Researcher: The target is a PadR-like transcriptional regulator from Sphingomonadales, and the binder is an antibody Fv.

Target sequence: MRKARAPSKATRSALISLLNASEGKYGYEIMREAGIGPGTLYPMLARLEDQEILVSRWQEASVEGRPPRHIYELTKTGRIFAQSLVDATHLAPAPQLKPKSA

Starting Fv: VH: QVQLQESGPGLVKPSQTLSLTCSFSGFSLSTDDEELGWIRQPSGKGLEWLAHIFEAEMIDYNPSLKSRLTISKDTSKNQVSLKITSVTAADTAVYFCAHAEGADFIAFYWGQGTLVTVSS VL: DIQMTQSTSSLSASVGDRVTITCRASQSVGNYLNWYQQKPGKAVKLLIYYSTKLSSGVPSRFSGSGSGTDYTLTISSLQQEDFATYFCQQGFDAYLTFGQGTKLEIK

Computed backbone of the complex, before any changes:
Amino acid sequence: MRKARAPSKATRSALISLLNASEGKYGYEIMREAGIGPGTLYPMLARLEDQEILVSRWQEASVEGRPPRHIYELTKTGRIFAQSLVDATHLAPAPQLKPKSA
Amino acid sequence: QVQLQESGPGLVKPSQTLSLTCSFSGFSLSTDDEELGWIRQPSGKGLEWLAHIFEAEMIDYNPSLKSRLTISKDTSKNQVSLKITSVTAADTAVYFCAHAEGADFIAFYWGQGTLVTVSS
Amino acid sequence: DIQMTQSTSSLSASVGDRVTITCRASQSVGNYLNWYQQKPGKAVKLLIYYSTKLSSGVPSRFSGSGSGTDYTLTISSLQQEDFATYFCQQGFDAYLTFGQGTKLEIK
């Protein structure tokens, strides 16, 4: 059963996975990095987007006949929230991400 | 280009196990975020989601049916199977497999369905 | 779980009509709302995903709108091949649910 007020361990892991993304991530990447299954992830992503913690965009497939991918990114509010979870747990910061490619 | 086809027994007796197979082409389950699921429709009624699978450890089941369902994949045959144990007349339906991708439980492609009747 | 209600089970219309089919969710589904077309003897076809996005190969006369709990599928000028049953489906909750369907019949 998911908690509405404090994020679950699974939600925290998913938000941390997204915190270091430069271009967003699709659900499979988040599942793999956070170690959670689809029954936990997809309802969580839908709820987080409804709560404006995430935004999403659709990336068209490069191969005809393949479905598009739904890319999730933290909002500014979501990034602040995710960062506060890292700070509160006193986790070692992830290695500094490379600057954007341009 | 993506194609899905269900195969099933047609008729099953009550209390037996119903086994269904979805054969597909145009993609591989070894590819990232490919999702296959099962949906059923009793005659003249709505659609009911049953299960989806990405990988052997990334499975989700309809909670009202979870104790009776098993979904599995065979990547060498490009097939996904569903078993439903202890069937009753309530399991009579057309069974569809569907292909989805990503995080929103969107069934982009469906098979044509296979009718399964549970009858003594 | 989230109940999806299509208040109209059957709707009669003529070729050329503008047709609107509605779907209501028992709680907000955050645009995680999809529309499908079902014809006898054919595979179910995705029309609209994520409330408003048109699936590949679907004619532009189909459109989706709505937010929160209330969603609409619109066919701007009905064609002969559009007579079918239409279902909405929410993808907000892990326990996916469909509306009961709206059958669109020729008048």

Where is the site?

Modeller: It spans target helices carrying Y28, M31, R32, P38, Y42 and P43, strands carrying W58, R69 and H70, and the G65 to P68 loop. The structures and all judgements of binding are computed, not measured. Numbering is sequential along each chain. Binder residues are marked HC (heavy chain) or LC (light chain), and unmarked ones are the target's.

Researcher: Is HC E101->N with LC Y50->E a better binder than the start, our first reference?

Modeller: No, it is predicted to be far poorer. In the reference, HC E101 in CDR-H3 forms a salt bridge with R69, and LC Y50 lies against W58 and H70. The variant cannot be placed reliably, and losing either the charge or the ring could be responsible.

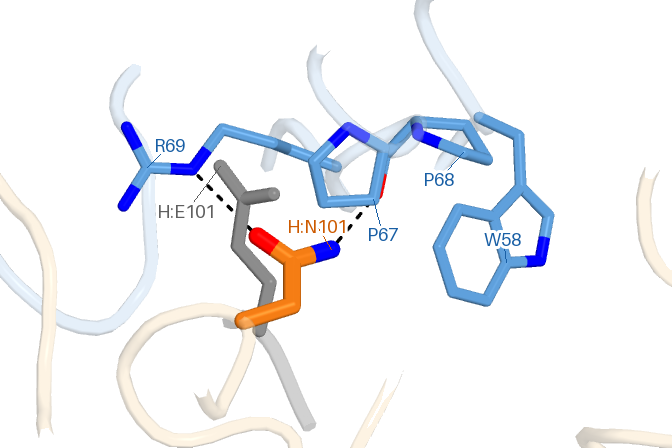
HC E101->N near target W58, P67, P68 and R69, with the old side chain gray, the new one orange and target residues blue. Throughout, dashed lines are the polar contacts of just the one model drawn; the text follows the consensus of the predictions, so the two can differ.

Researcher: What do HC F108->P and LC Y32->W do to binding?

Modeller: Predicted binding becomes much weaker, with no dependable pose. HC F108 rests on P67 and P68, whereas LC Y32 only grazes the target. Proline may strip that cover and distort CDR-H3, or tryptophan may crowd the interface.

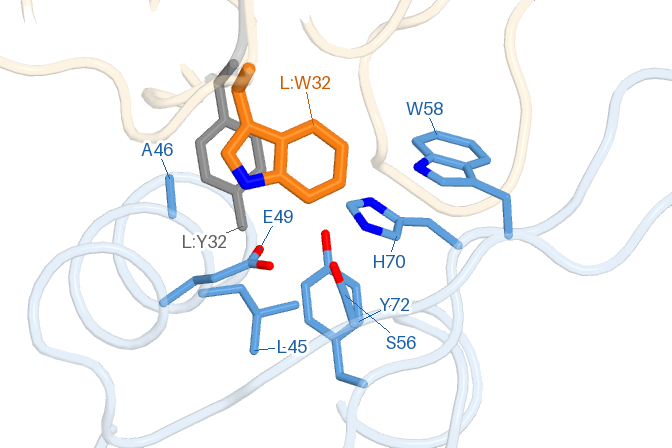
LC Y32->W, overlaid on the reference pose, near target L45, A46, H70 and Y72.

Researcher: Would HC D33->P with LC F92->L help or hurt?

Modeller: Help, by prediction, so this becomes the reference. In CDR-H1, proline keeps the Y28 contact but gives up Y26 and a salt bridge to R69, and HC D32 leaves Y28. In CDR-L3, leucine meets Y42 and P43 where phenylalanine met A46. That nonpolar packing may outweigh the losses, though neither substitution is isolated.

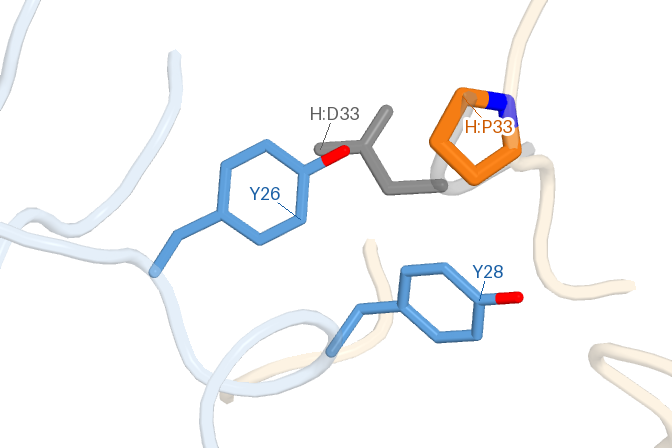
HC D33->P beside target Y26 and Y28, with the old binder overlaid on the new pose.

Researcher: Does HC E34->S with HC D60->S bind more poorly than the reference?

Modeller: No, it is predicted to bind more strongly, and both serines carry forward. HC E34 loses its salt bridge to R66 and HC D60 its packing against P38, with each serine just brushing that partner. These contacts do not explain the gain.

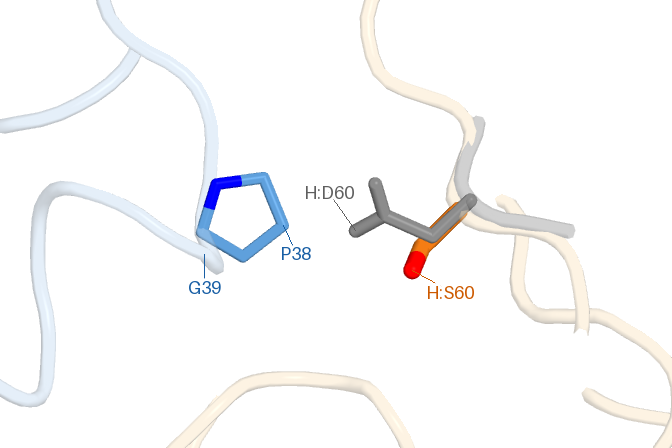
HC D60->S beside target P38 and G39.

Researcher: Does LC Y49->L with LC L92->W make a better binder?

Modeller: No, a far poorer one in the prediction, with no trustworthy pose. LC Y49, a framework residue, lies against W58 and P68, and LC L92 against P43. Leucine may be a poor replacement for the flat ring, or tryptophan too bulky beside the helix.

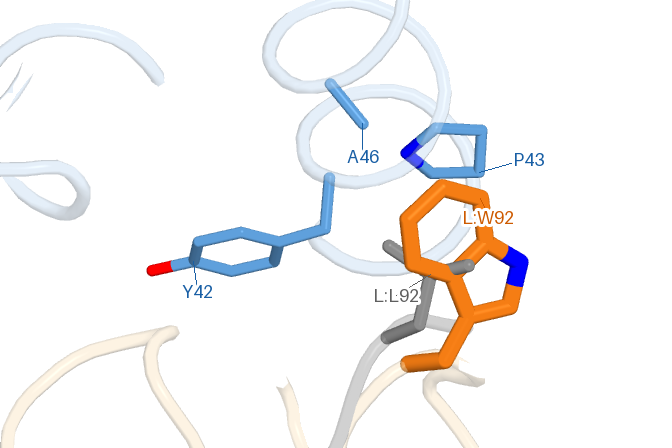
LC L92->W near target Y42, P43 and A46.

Researcher: What follows from HC M58->W with LC Y49->W?

Modeller: Modelled binding weakens greatly, and the pose is uncertain. HC M58 in CDR-H2 normally touches M31. A rigid indole may not fit where that flexible chain does, or where LC Y49 meets W58 and P68.

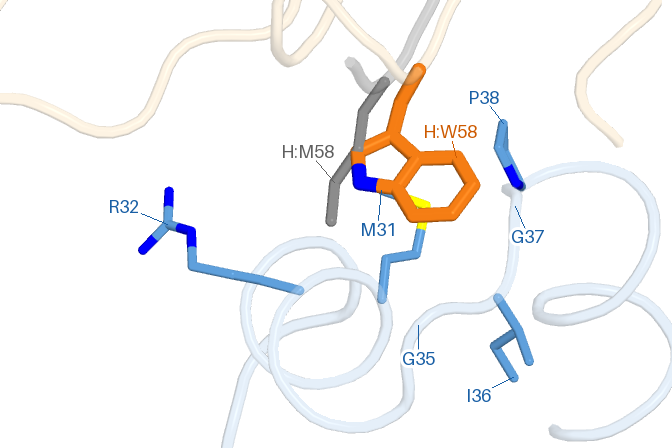
HC M58->W near target M31, R32 and P38.

Researcher: Would HC F105->E with LC Y49->V help or hurt?

Modeller: Hurt badly, according to the prediction. HC F105 in CDR-H3 covers P38 and Y42, a largely nonpolar patch that probably disfavors a carboxylate, and valine lacks the reach of LC Y49. Without a reliable pose, this remains inference.

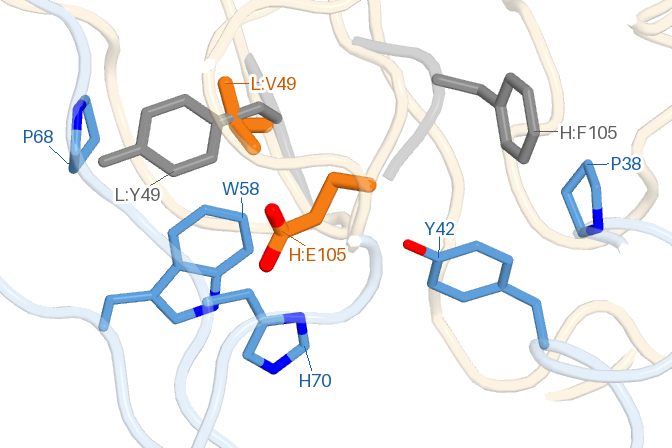
HC F105->E and LC Y49->V, overlaid on the reference pose, near target P38, Y42, W58 and P68.

Researcher: Is HC F105->V with HC F108->Y a poorer binder than the reference?

Modeller: Yes, its computed binding is far weaker. Tyrosine keeps the P67 and P68 contacts, but valine reaches only Y42. Packing of HC D104 against H70 and LC A94 against P38 also disappears. Uncovering P38 may matter, though the added hydroxyl could contribute.

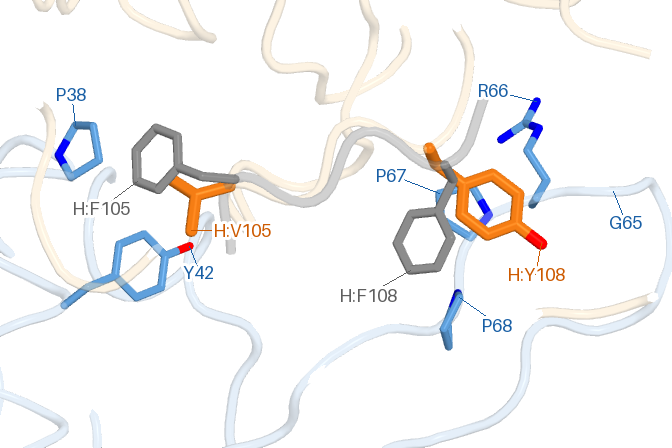
HC F105->V and HC F108->Y with target P38, Y42, P67 and P68.

Researcher: Does HC E55->Q with LC A94->V improve on the reference?

Modeller: No, it is predicted to bind more poorly. Glutamine trades a salt bridge with R32 for packing and a hydrogen bond with Y28. Valine touches G39 as well as P38, and CDR-H1 gains contacts too. Perhaps these additions are worth less than the lost charge pair.

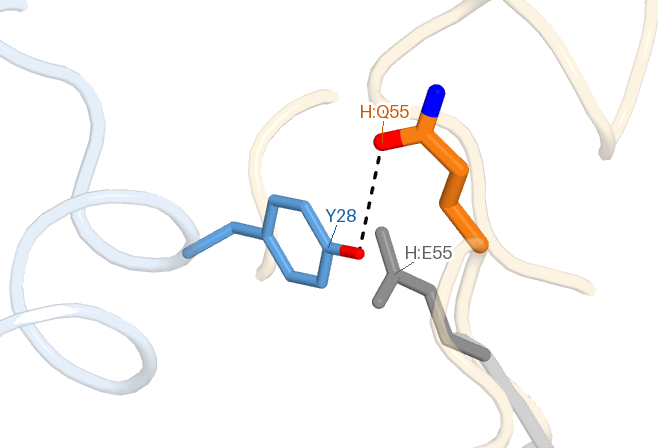
HC E55->Q beside target Y28, with the old binder overlaid on the new pose.

Researcher: How do LC Y50->I and LC K53->M affect binding?

Modeller: It is expected to become much weaker, and no clear pose emerges. Both original CDR-L2 residues lean on W58, and the tyrosine also on H70. Hydrophobic character alone seems insufficient against these rings.

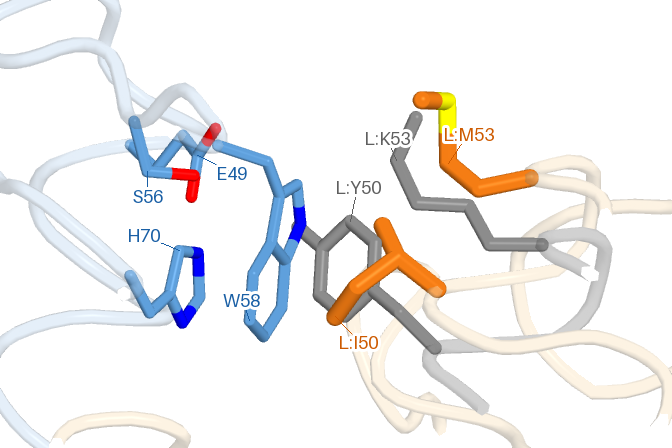
LC Y50->I and LC K53->M near target E49, S56, W58 and H70.

Researcher: Would HC D32->Y with HC F54->D help or hurt?

Modeller: Hurt greatly, as modelled. Tyrosine replaces a salt bridge to R66 with packing. Aspartate hardly reaches M31 and P38, which HC F54 covers, and HC M58 loses M31 too. A new salt bridge from HC E55 to R69 apparently cannot compensate.

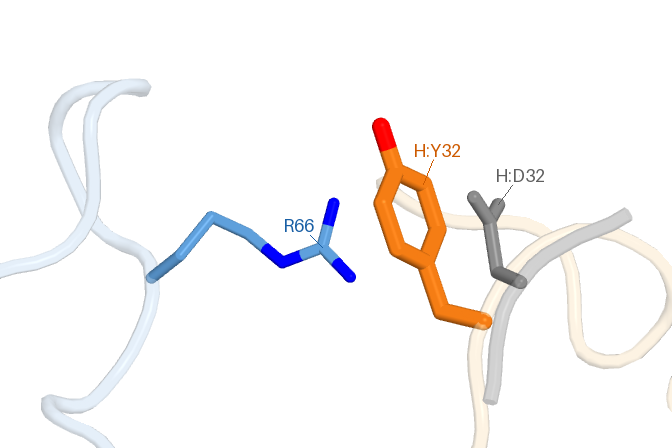
HC D32->Y beside target R66.

Researcher: Does HC E55->W with HC F108->R bind more poorly than the reference?

Modeller: Yes, far more poorly by prediction, with no settled pose. The acid that pairs with R32 goes, as does the ring on P67 and P68. The new arginine may also be repelled by nearby R66 and R69.

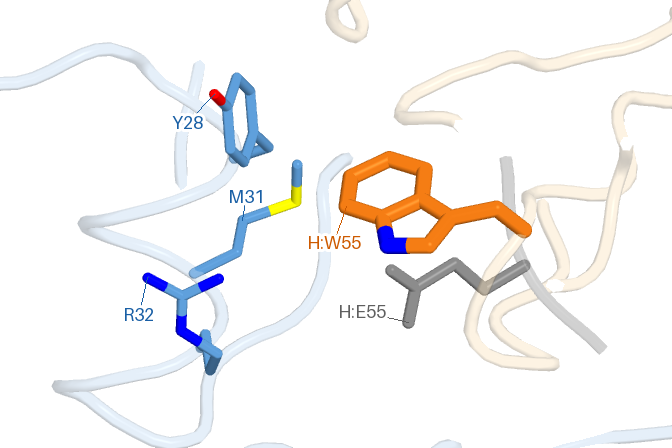
HC E55->W near target Y28, M31 and R32.

Researcher: Is HC D32->E with HC F105->T a better binder?

Modeller: No, it is predicted to be much poorer, and its placement is unresolved. Glutamate keeps the charge that pairs with R66, so I suspect the loss of the ring on P38 and Y42, although the longer acid could also fit badly.

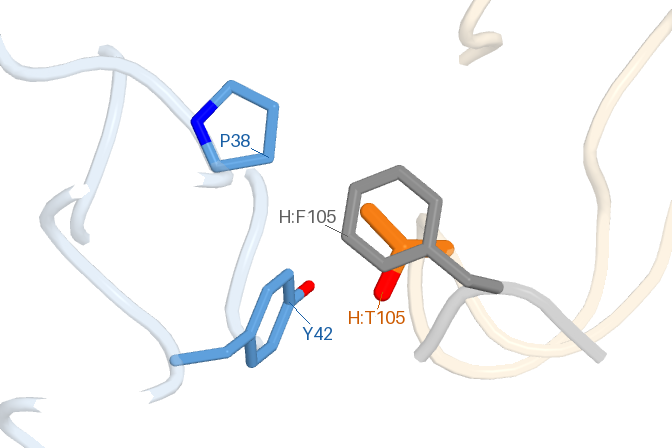
HC F105->T beside target P38 and Y42.

Researcher: What is the consequence of HC D104->Q with HC Y109->D?

Modeller: Computed binding becomes weaker. Glutamine leaves W58 and H70 for Y42 and a hydrogen bond to Y72, while HC F105 loses P38 and Y42. Replacing HC Y109 removes packing on P67 and a hydrogen bond to the G65 backbone. Either substitution may unsettle CDR-H3.

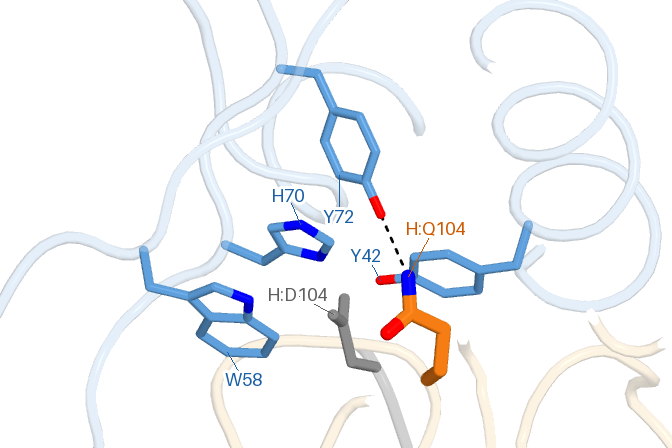
HC D104->Q among target Y42, W58, H70 and Y72.

Researcher: Would HC P33->R with HC I106->P help or hurt?

Modeller: Hurt, the prediction says. Arginine keeps Y28 and adds a backbone hydrogen bond to it, and the new proline still touches W58. However, HC F105 loses P38 and Y42, possibly because a neighbouring proline reshapes the loop.

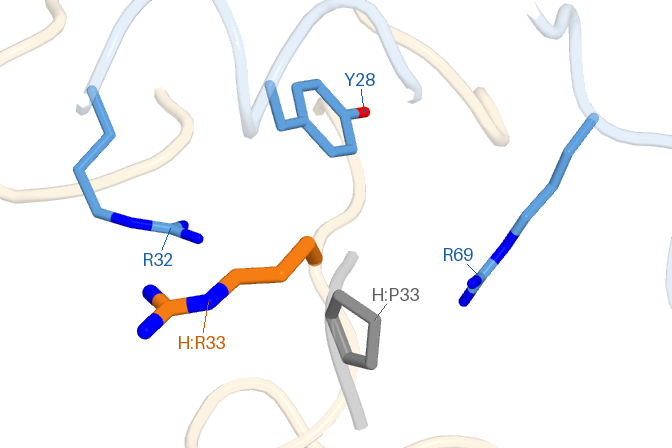
HC P33->R near target Y28, R32 and R69.

Researcher: Is HC P33->D with LC D93->Y a poorer binder than the reference?

Modeller: No, it is predicted to bind more strongly and becomes the reference. The restored aspartate touches Y26 and Y28, hydrogen-bonds to Y26 and pairs with R32. Tyrosine rests on P43, which LC D93 only skims. New hydrogen bonds form with Y28, R66 and R69, though HC D104 loses some contact with H70. Both the charge pairing and the ring packing plausibly contribute.

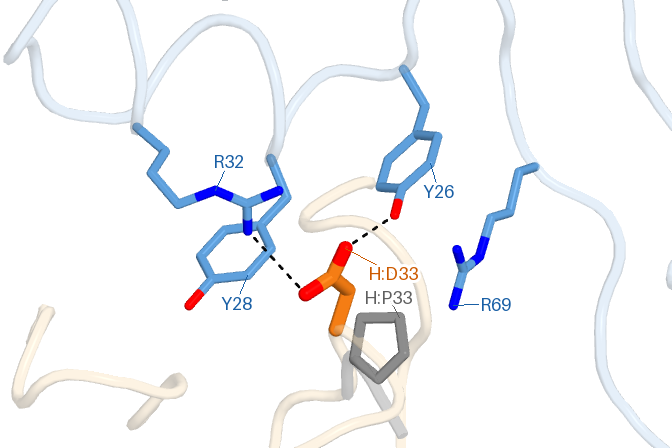
HC P33->D near target Y26, Y28, R32 and R69.

Researcher: Which design is best overall?

Modeller: That variant, whose predicted binding is far better than the start's. It carries HC E34->S, HC D60->S, LC F92->L and LC D93->Y, and its interface is modelled with confidence.

Final Fv: VH: QVQLQESGPGLVKPSQTLSLTCSFSGFSLSTDDSELGWIRQPSGKGLEWLAHIFEAEMISYNPSLKSRLTISKDTSKNQVSLKITSVTAADTAVYFCAHAEGADFIAFYWGQGTLVTVSS VL: DIQMTQSTSSLSASVGDRVTITCRASQSVGNYLNWYQQKPGKAVKLLIYYSTKLSSGVPSRFSGSGSGTDYTLTISSLQQEDFATYFCQQGLYAYLTFGQGTKLEIK

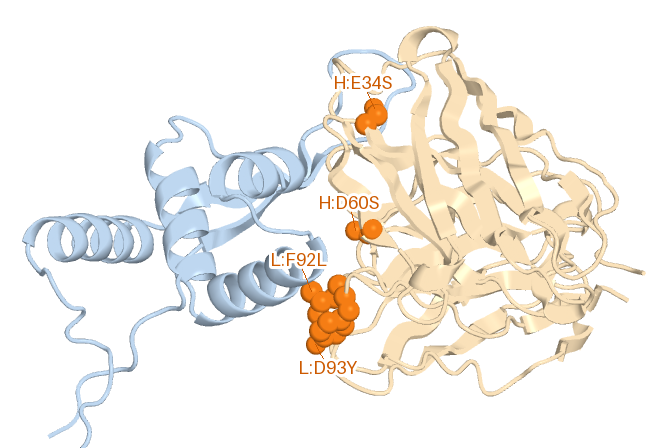
The final complex, with the target pale blue, the binder pale orange and side chains that differ from the start as orange spheres.

Researcher: What does this target want from a binder?

Modeller: The predictions favor aromatic side chains over its exposed rings and nonpolar patches: HC F105 on P38 and Y42, HC F108 and HC Y109 around P67, HC F54 on M31, and LC Y49 and LC Y50 on W58. In CDR-L3, they favor LC L92 and LC Y93 against Y42 and P43.

They also favor acids facing its arginines, with HC D32, HC D33 and HC E101 meeting R66, R32 and R69. Not every acid is needed, since small serines are preferred together at HC 34 and HC 60.

Substitutions come in pairs here, so individual preferences are inferred. The predictions argue against shrinking, enlarging or charging those core aromatics, adding proline to CDR-H3, or gaining contacts elsewhere while pulling HC F105 off its patch.